Researcher: The target is a STAS domain-containing protein from unclassified Spirochaetota: MDKYRYISAVEIKRKGDVVIISLPKYFYIGNIAEIEGAWDKIINNEASVIGFDCDKLEFIDSSAIGTLVKFFNSSVKNNVGMYVFGLRSELQKIFDTTKINRVMSVISKEEFEERFLQ

The starting minibinder is: NNKAMSKELAKEILEELKKMFEKELEKAYEQGLDEKDYRKFLRKRRKVKTFDEFLEMNAEFAKVLEEMAQ

Backbone model:
Amino acid sequence: MDKYRYISAVEIKRKGDVVIISLPKYFYIGNIAEIEGAWDKIINNEASVIGFDCDKLEFIDSSAIGTLVKFFNSSVKNNVGMYVFGLRSELQKIFDTTKINRVMSVISKEEFEERFLQ
Amino acid sequence: NNKAMSKELAKEILEELKKMFEKELEKAYEQGLDEKDYRKFLRKRRKVKTFDEFLEMNAEFAKVLEEMAQ
Repeated sequence: MDKYRYISAVEIKRKGDVVIISLPKYFYIGNIAEIEGAWDKIINNEASVIGFDCDKLEFIDSSAIGTLVKFFNSSVKNNVGMYVFGLRSELQKIFDTTKINRVMSVISKEEFEERFLQ
Repeated sequence: NNKAMSKELAKEILEELKKMFEKELEKAYEQGLDEKDYRKFLRKRRKVKTFDEFLEMNAEFAKVLEEMAQ
């Protein structure tokens, strides 16, 4: 059974050792601290996989992209699989252009669910 | 054996992120932020005038990319 909670208005879902951080409508310089707070509480707390659900995400800035790179490096150091999923096409283009999708795993929501939520 | 690729990739990410940084202040209104979040973005983002200042204020991020480039 899935468990839900919020860390500073960031929705967190946990299924076993799979943790999903649902990004809000905006991820940008104005709310990075809240997203970092969620990450910090999860990265060392029995997670083997952390997924960022981008279904609600409509805007991302350079600060947030840089923060995702920091999270990815942290995930590698902690042997945690980090995935970004559910990007709308406009944001997928940003990931393609910045080449961040060559650093971290960007996959479909369907693929994430098939691999980790069965 | 892919260390050279990681170094080049880190440089490419920095280059593209710099382009995004330089354009985002101008483009943020068009990106669909509501008024409250747009004003918060402007207030915080305008305090960072150059990409070098961005990297100094985000030294941990810059260090991560340097580590990727090692």

Modeller: Every structure and every effect on binding here is computed rather than measured.

Researcher: Binder E16 rests on target T97 and T98, and binder F41 on target Y28, I29 and D61. Does E16N with F41Y bring about stronger binding?

Modeller: No, predicted binding weakens, so the starting design remains our baseline. N16 hydrogen-bonds to the backbone of T97 and still meets T98, while Y41 keeps the same neighbours. These contacts don't explain the loss.

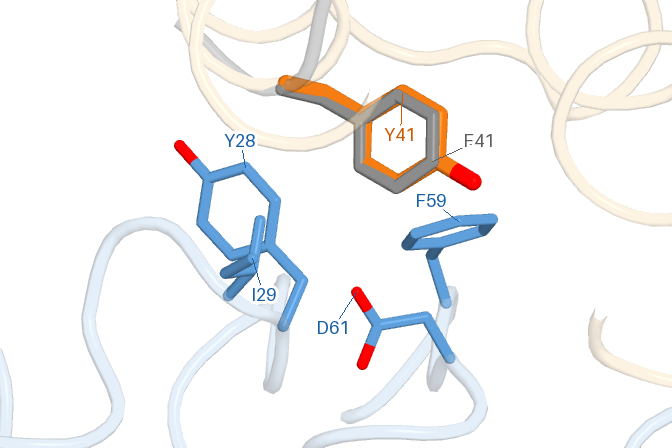
F41Y, with the old side chain in gray, the new one in orange, and target Y28, I29, F59 and D61 in blue. These views use one predicted model apiece and draw its polar contacts as dashes; a bond that most other predictions lack is treated as absent in the text.

Researcher: Binder E60 forms a salt bridge with target K70. Does E60D, together with F41K at that same aromatic contact, push affinity up or down?

Modeller: Far down, in the prediction. K41 touches only target G30, and D60 has no lasting contact. Lysine probably cannot replace the ring's packing, and aspartate may be too short to reach K70.

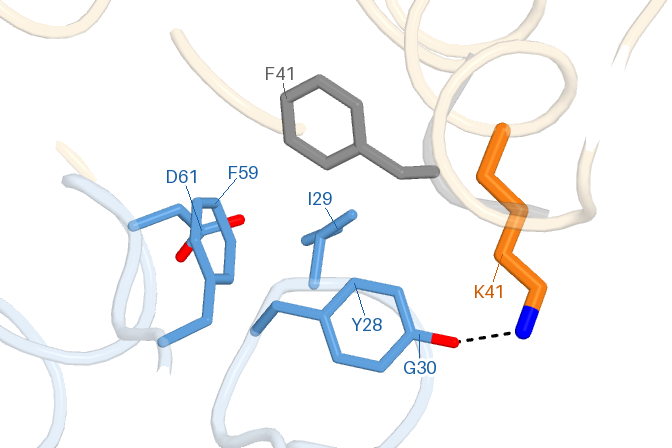
F41K beside target Y28, I29, G30, F59 and D61.

Researcher: Binder I13 lies against target K99, and binder L33 against target Y26 and F59. Evaluate I13K with L33Q: better, worse or equivalent?

Modeller: A much worse predicted binder. The mutant cannot be placed reliably on the target. Both swaps make a hydrophobic contact polar, and K13 might also repel K99.

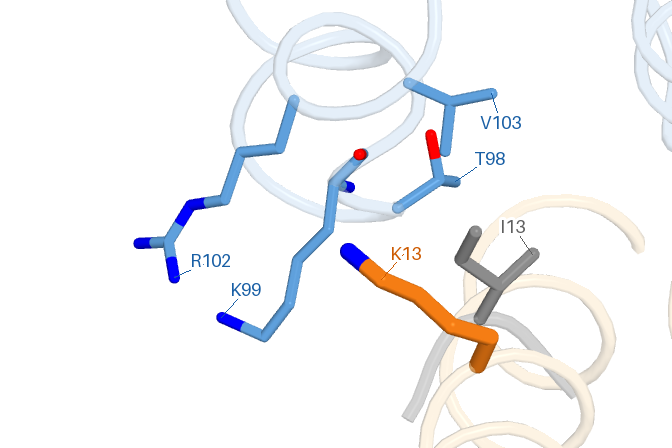
I13K overlaid on the baseline pose, near target T98, K99, R102 and V103.

Researcher: Binder M5 and N58 have no consistent partner on the target. Suppose M5I and N58R were introduced. What would happen to binding?

Modeller: It is predicted to improve, and this mutant becomes the baseline. The binder shifts, with I5 settling against target F72 and V103. R58 forms a salt bridge with target D61 and hydrogen-bonds to S62 and S63, while binder N2 gains hydrogen bonds to target S75 and the V80 backbone. Hydrophobic packing and charge pairing could both help, but their shares can't be separated.

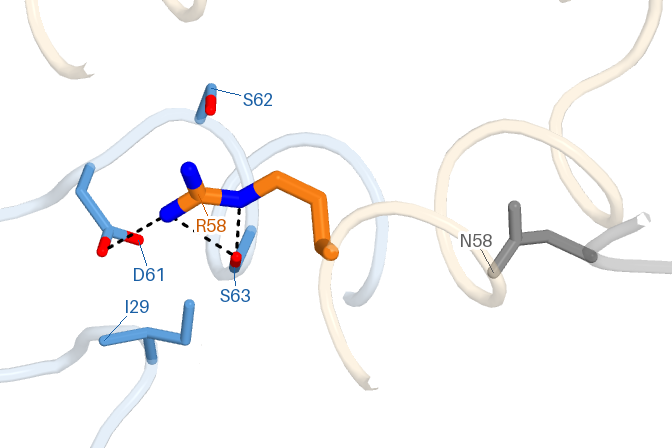
N58R near target I29, D61, S62 and S63, with the old binder overlaid on the new pose.

Researcher: Binder I13 now contacts target K99 and I100, and binder E16 contacts target T98. Would I13D with E16S tighten or loosen the grip?

Modeller: Loosen it greatly, by prediction. No dependable bound arrangement emerges. Aspartate probably pays heavily for shedding water beside I100, though shortening residue 16 may contribute.

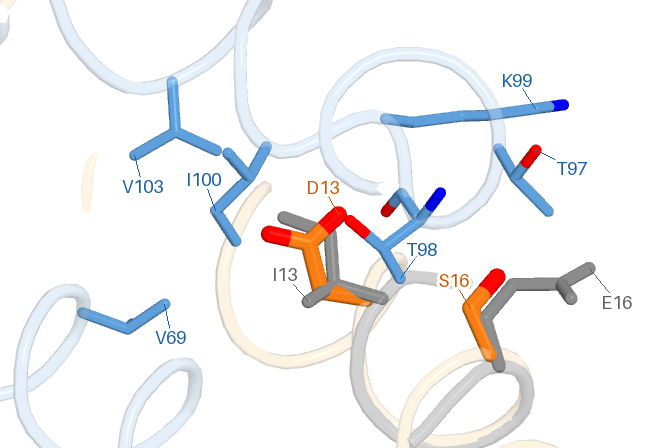
I13D and E16S near target V69, T97, T98, K99, I100 and V103.

Researcher: Binder N1 grazes target Y83, and binder M20 sits on target D61, S62 and I94. If I introduce N1L and M20N, does binding go down?

Modeller: Yes, predicted binding drops sharply. L1 finds no regular partner, and N20 only brushes target S62 and T98. The short amide seems unable to cover the surface that methionine reaches.

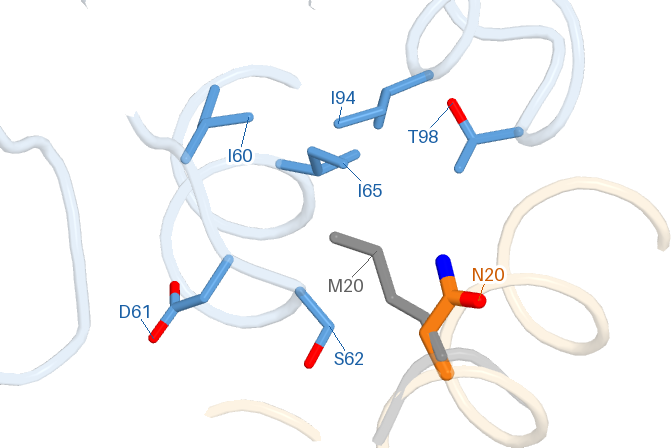
M20N among target D61, S62, I65, I94 and T98.

Researcher: Binder A4 skims target V76, while binder L65 makes no persistent contact. Does A4S with L65M give stronger binding than the baseline?

Modeller: No, computed binding roughly matches it, and neither swap is kept. S4 still skims V76 and M65 stays unengaged, so both changes appear peripheral in this pose.

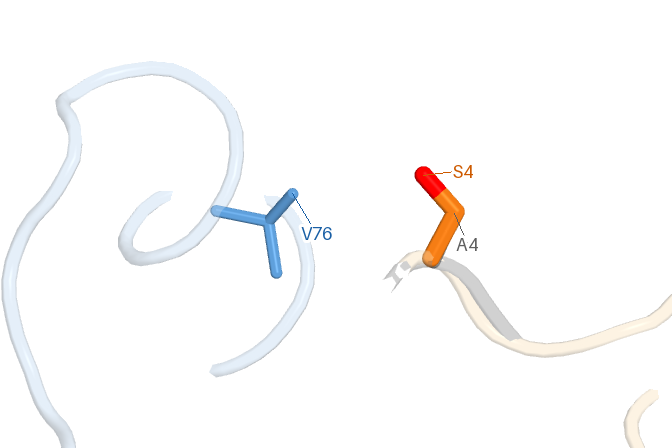
A4S beside target V76.

Researcher: Binder K3 lightly touches target F72 and V76, and binder F21 just reaches target S62. Which way do K3M and F21Y push affinity?

Modeller: Steeply down, as modelled. Both new residues keep those faint contacts, but the binder moves and its N2 loses its hold on target F72, S75 and V80. That may be the cost, though the local contacts don't explain the movement.

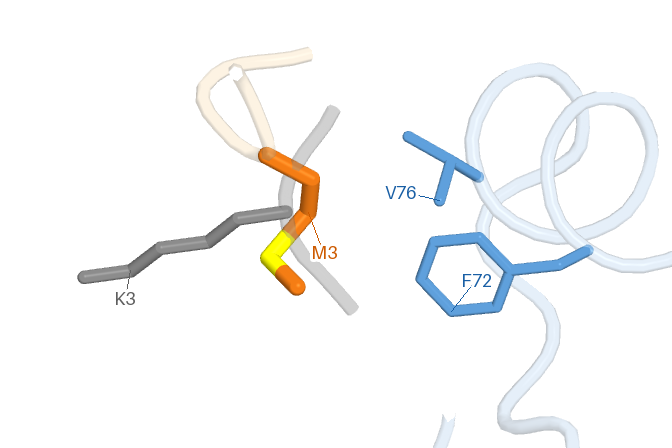
K3M beside target F72 and V76.

Researcher: With binder E16 on target T98 and binder F21 at the edge of target S62, how do you rate E16D with F21Y?

Modeller: As a far worse predicted binder. D16 keeps T98 and gains a salt bridge with target K99, and Y21 still grazes S62, but binder N2 and I5 both leave target F72. A new salt bridge is no guarantee of a gain. F21Y, shared with the previous mutant, is a suspect, but neither pair isolates it.

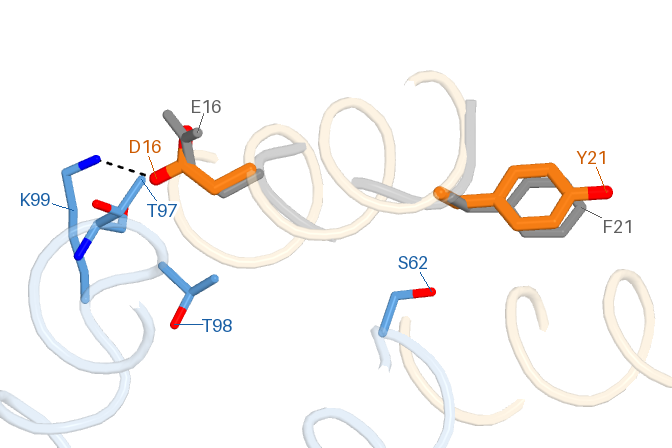
E16D and F21Y with target S62, T97, T98 and K99.

Researcher: Binder N2 touches target F72 and V76 and hydrogen-bonds to S75 and the V80 backbone. Binder M20 covers target D61, S62 and I94. What would happen with N2W and M20H?

Modeller: Binding is expected to weaken greatly. W2 lies on target V80, G81 and Y83 without those hydrogen bonds, and H20 retains only S62. A rigid, polar ring may fit less well than flexible methionine, although either swap could be responsible.

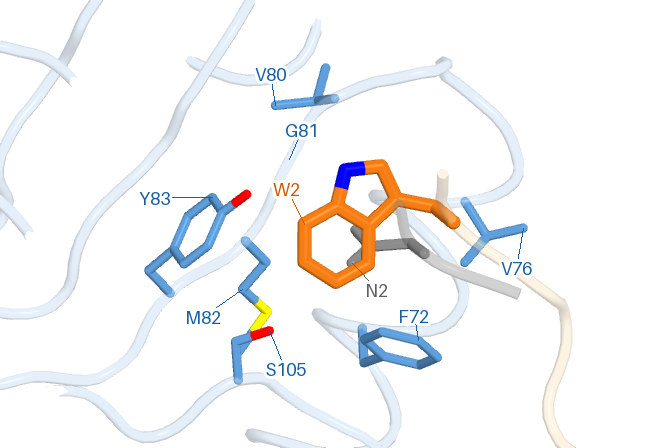
N2W near target F72, V76, V80, G81 and Y83.

Researcher: Binder I13 leans on target K99 and I100, while binder F61 has no stable contact in this baseline. Would I13W with F61I tighten or loosen the grip?

Modeller: The modelled grip loosens a great deal. W13 adds target V69 and V103 and a hydrogen bond to the K99 backbone, but binder N2, L9 and R58 lose links to target S75, R102 and S62, respectively. The bulky ring may gain its contacts at the expense of the wider fit.

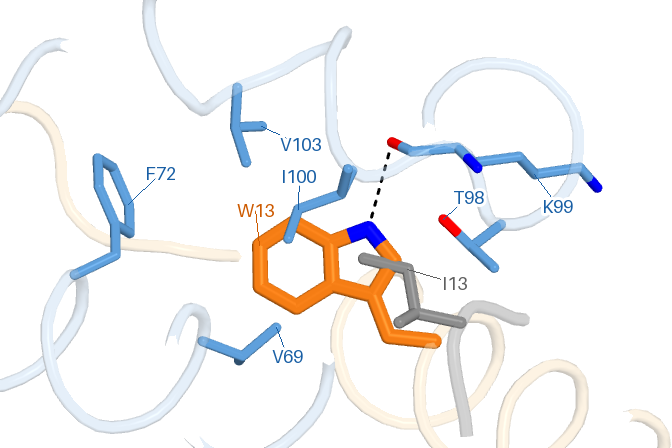
I13W among target V69, K99, I100 and V103.

Researcher: Binder L9 meets target R102 and V103, and binder L17 meets target I65. If I introduce L9Y and L17T, does binding go down?

Modeller: No, predicted binding holds about steady, and the baseline stays. Y9 keeps V103, T17 touches target S62 and I65, and binder E16 gains a salt bridge with target K99. Small gains and losses may cancel.

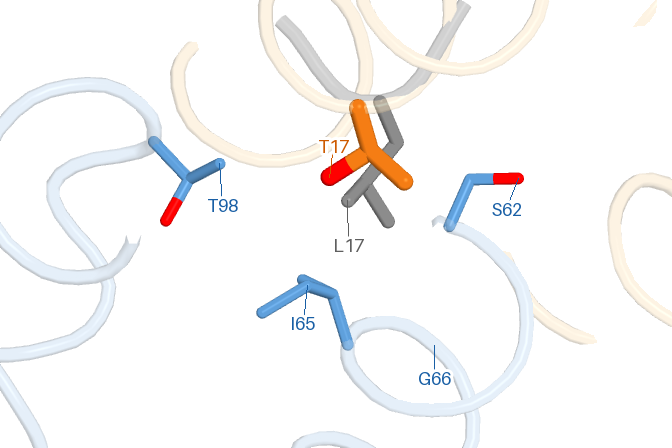
L17T near target S62, I65, G66 and T98.

Researcher: Binder L55 rests on target G66, and binder L17 on target I65. Does L17F with L55M strengthen binding?

Modeller: No, computed binding is much weaker. M55 stays on G66, while F17 spreads over target I65, G66, V69, T98 and I100. Binder N2 loses its hydrogen bond to target S75. The ring could be crowding the interface, but the contacts give no clear cause.

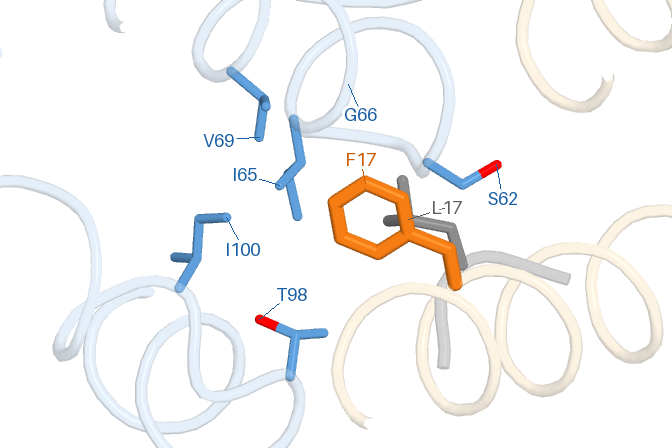
L17F among target I65, G66, V69, T98 and I100.

Researcher: Binder F21 brushes target S62, and binder F51 sits against target V69. I'd welcome your opinion on whether F21G with F51I moves affinity up or down.

Modeller: Up, in the prediction, and both swaps join the baseline. G21 still brushes S62, I51 keeps V69, and binder L17 now also reaches S62. Removing bulk may let the helices seat better, but the contacts change little and neither swap can take the credit alone.

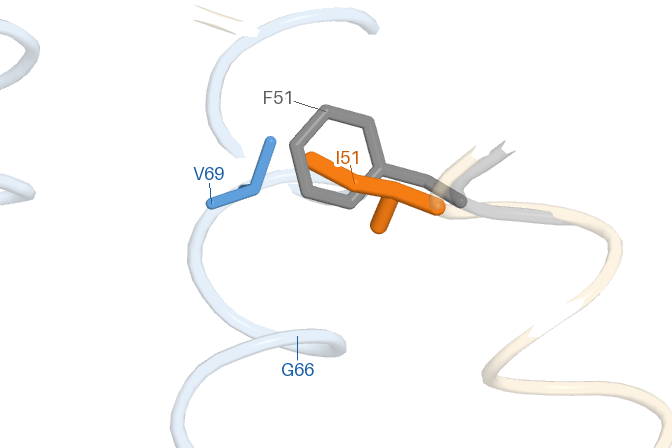
F51I beside target G66 and V69.

Researcher: Binder F54 lies on target S62, and binder R58 bonds with target D61, S62 and S63. Evaluate F54N with R58T: better, worse or equivalent?

Modeller: Far worse, as predicted. Neither new residue keeps hold of the target. The binder repositions, its K49 taking over S62 and S63, while its I5, L9 and I13 lose hydrophobic contacts. The shorter side chains probably cannot anchor the third helix as before.

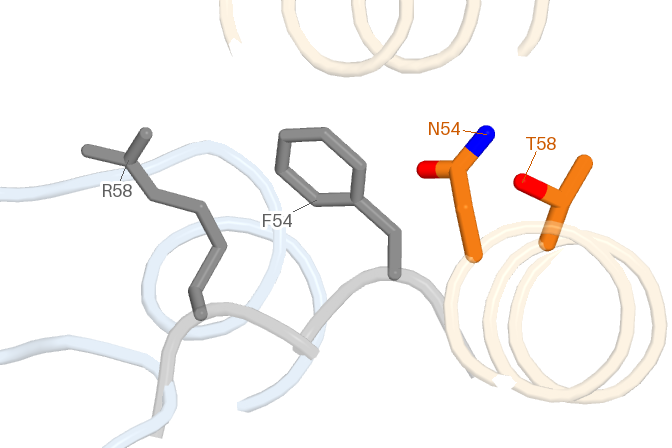
R58T and F54N, with the old binder overlaid on the new pose.

Researcher: Binder M20 now touches target D61 and S62, and binder L55 spans target G66, T67 and K70. Suppose M20S and L55N were introduced. What then?

Modeller: Binding is expected to weaken. S20 only skims S62, and N55 keeps just G66, hydrogen-bonding to its backbone. Binder R58 leaves target D61, S62 and S63 for a salt bridge with target E36. The new polar bonds apparently don't repay what is lost.

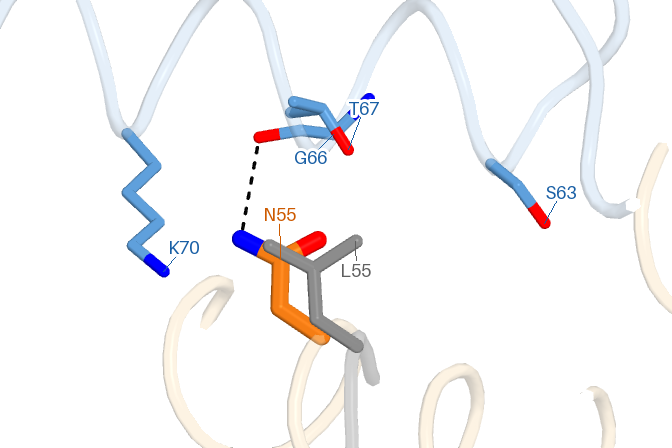
L55N near target S63, G66, T67 and K70.

Researcher: Binder L9 contacts target R102 and V103, and binder I13 contacts target K99 and I100. Would L9E with I13E tighten or loosen the grip?

Modeller: Loosen it severely, according to the prediction, which finds no trustworthy placement. Although K99 and R102 are positive, this patch probably needs nonpolar cover for I100 and V103 more than it needs opposite charges.

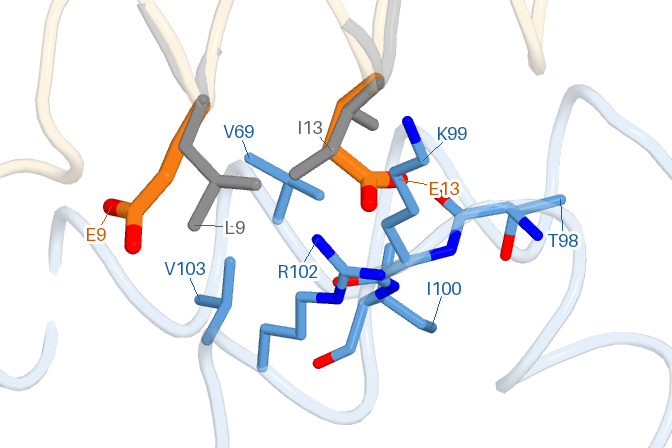
I13E and L9E overlaid on the baseline pose, near target K99, I100, R102 and V103.

Researcher: Binder N2 hydrogen-bonds to the backbone of target V80, and binder F54 rests on target S62. So if I introduce N2I and F54Y, does binding go down?

Modeller: No, modelled binding is about level, and the swaps are not carried forward. I2 lies against target V76, N79 and V80, while Y54 gains a hydrogen bond to S62 as binder R58 loses its own. These look like even trades.

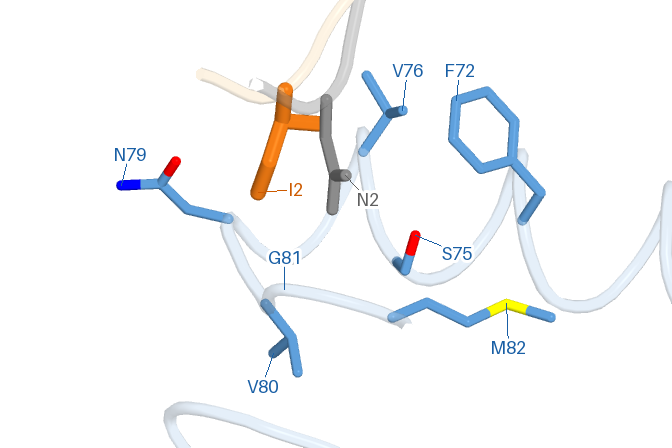
N2I near target V76, N79 and V80.

Researcher: Which design is best overall?

Modeller: The one carrying M5I, F21G, F51I and N58R. It has a confidently modelled interface and is predicted to bind far better than the start: NNKAISKELAKEILEELKKMGEKELEKAYEQGLDEKDYRKFLRKRRKVKTIDEFLEMRAEFAKVLEEMAQ

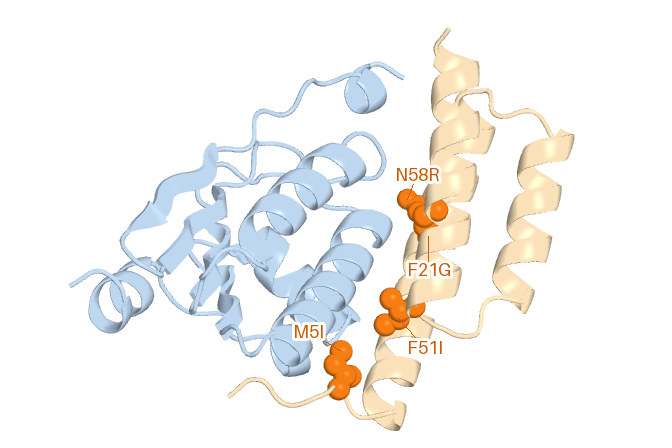
The final complex, with the target in pale blue, the binder in pale orange and the changed side chains as orange spheres.

Researcher: What does this target want from a binder?

Modeller: Since the swaps come in pairs, preferences at single positions are inferences. The predictions favor hydrophobic side chains at binder positions 5, 9 and 13, covering target F72, I100 and V103. Around target D61, S62 and S63, they favor binder R58 for charge pairing and hydrogen bonds, methionine at 20 and an aromatic ring at 54. Binder L17, I51 and L55 supply medium-sized aliphatic packing along the target helix from I65 to K70.

On the binder, the predictions argue against charge at 13, large rings at 13 or 17, shortening E16 and polar replacements for M20, and they prefer glycine to tyrosine at 21. They reward side chains that preserve the fit of the whole interface over those that merely add local contacts.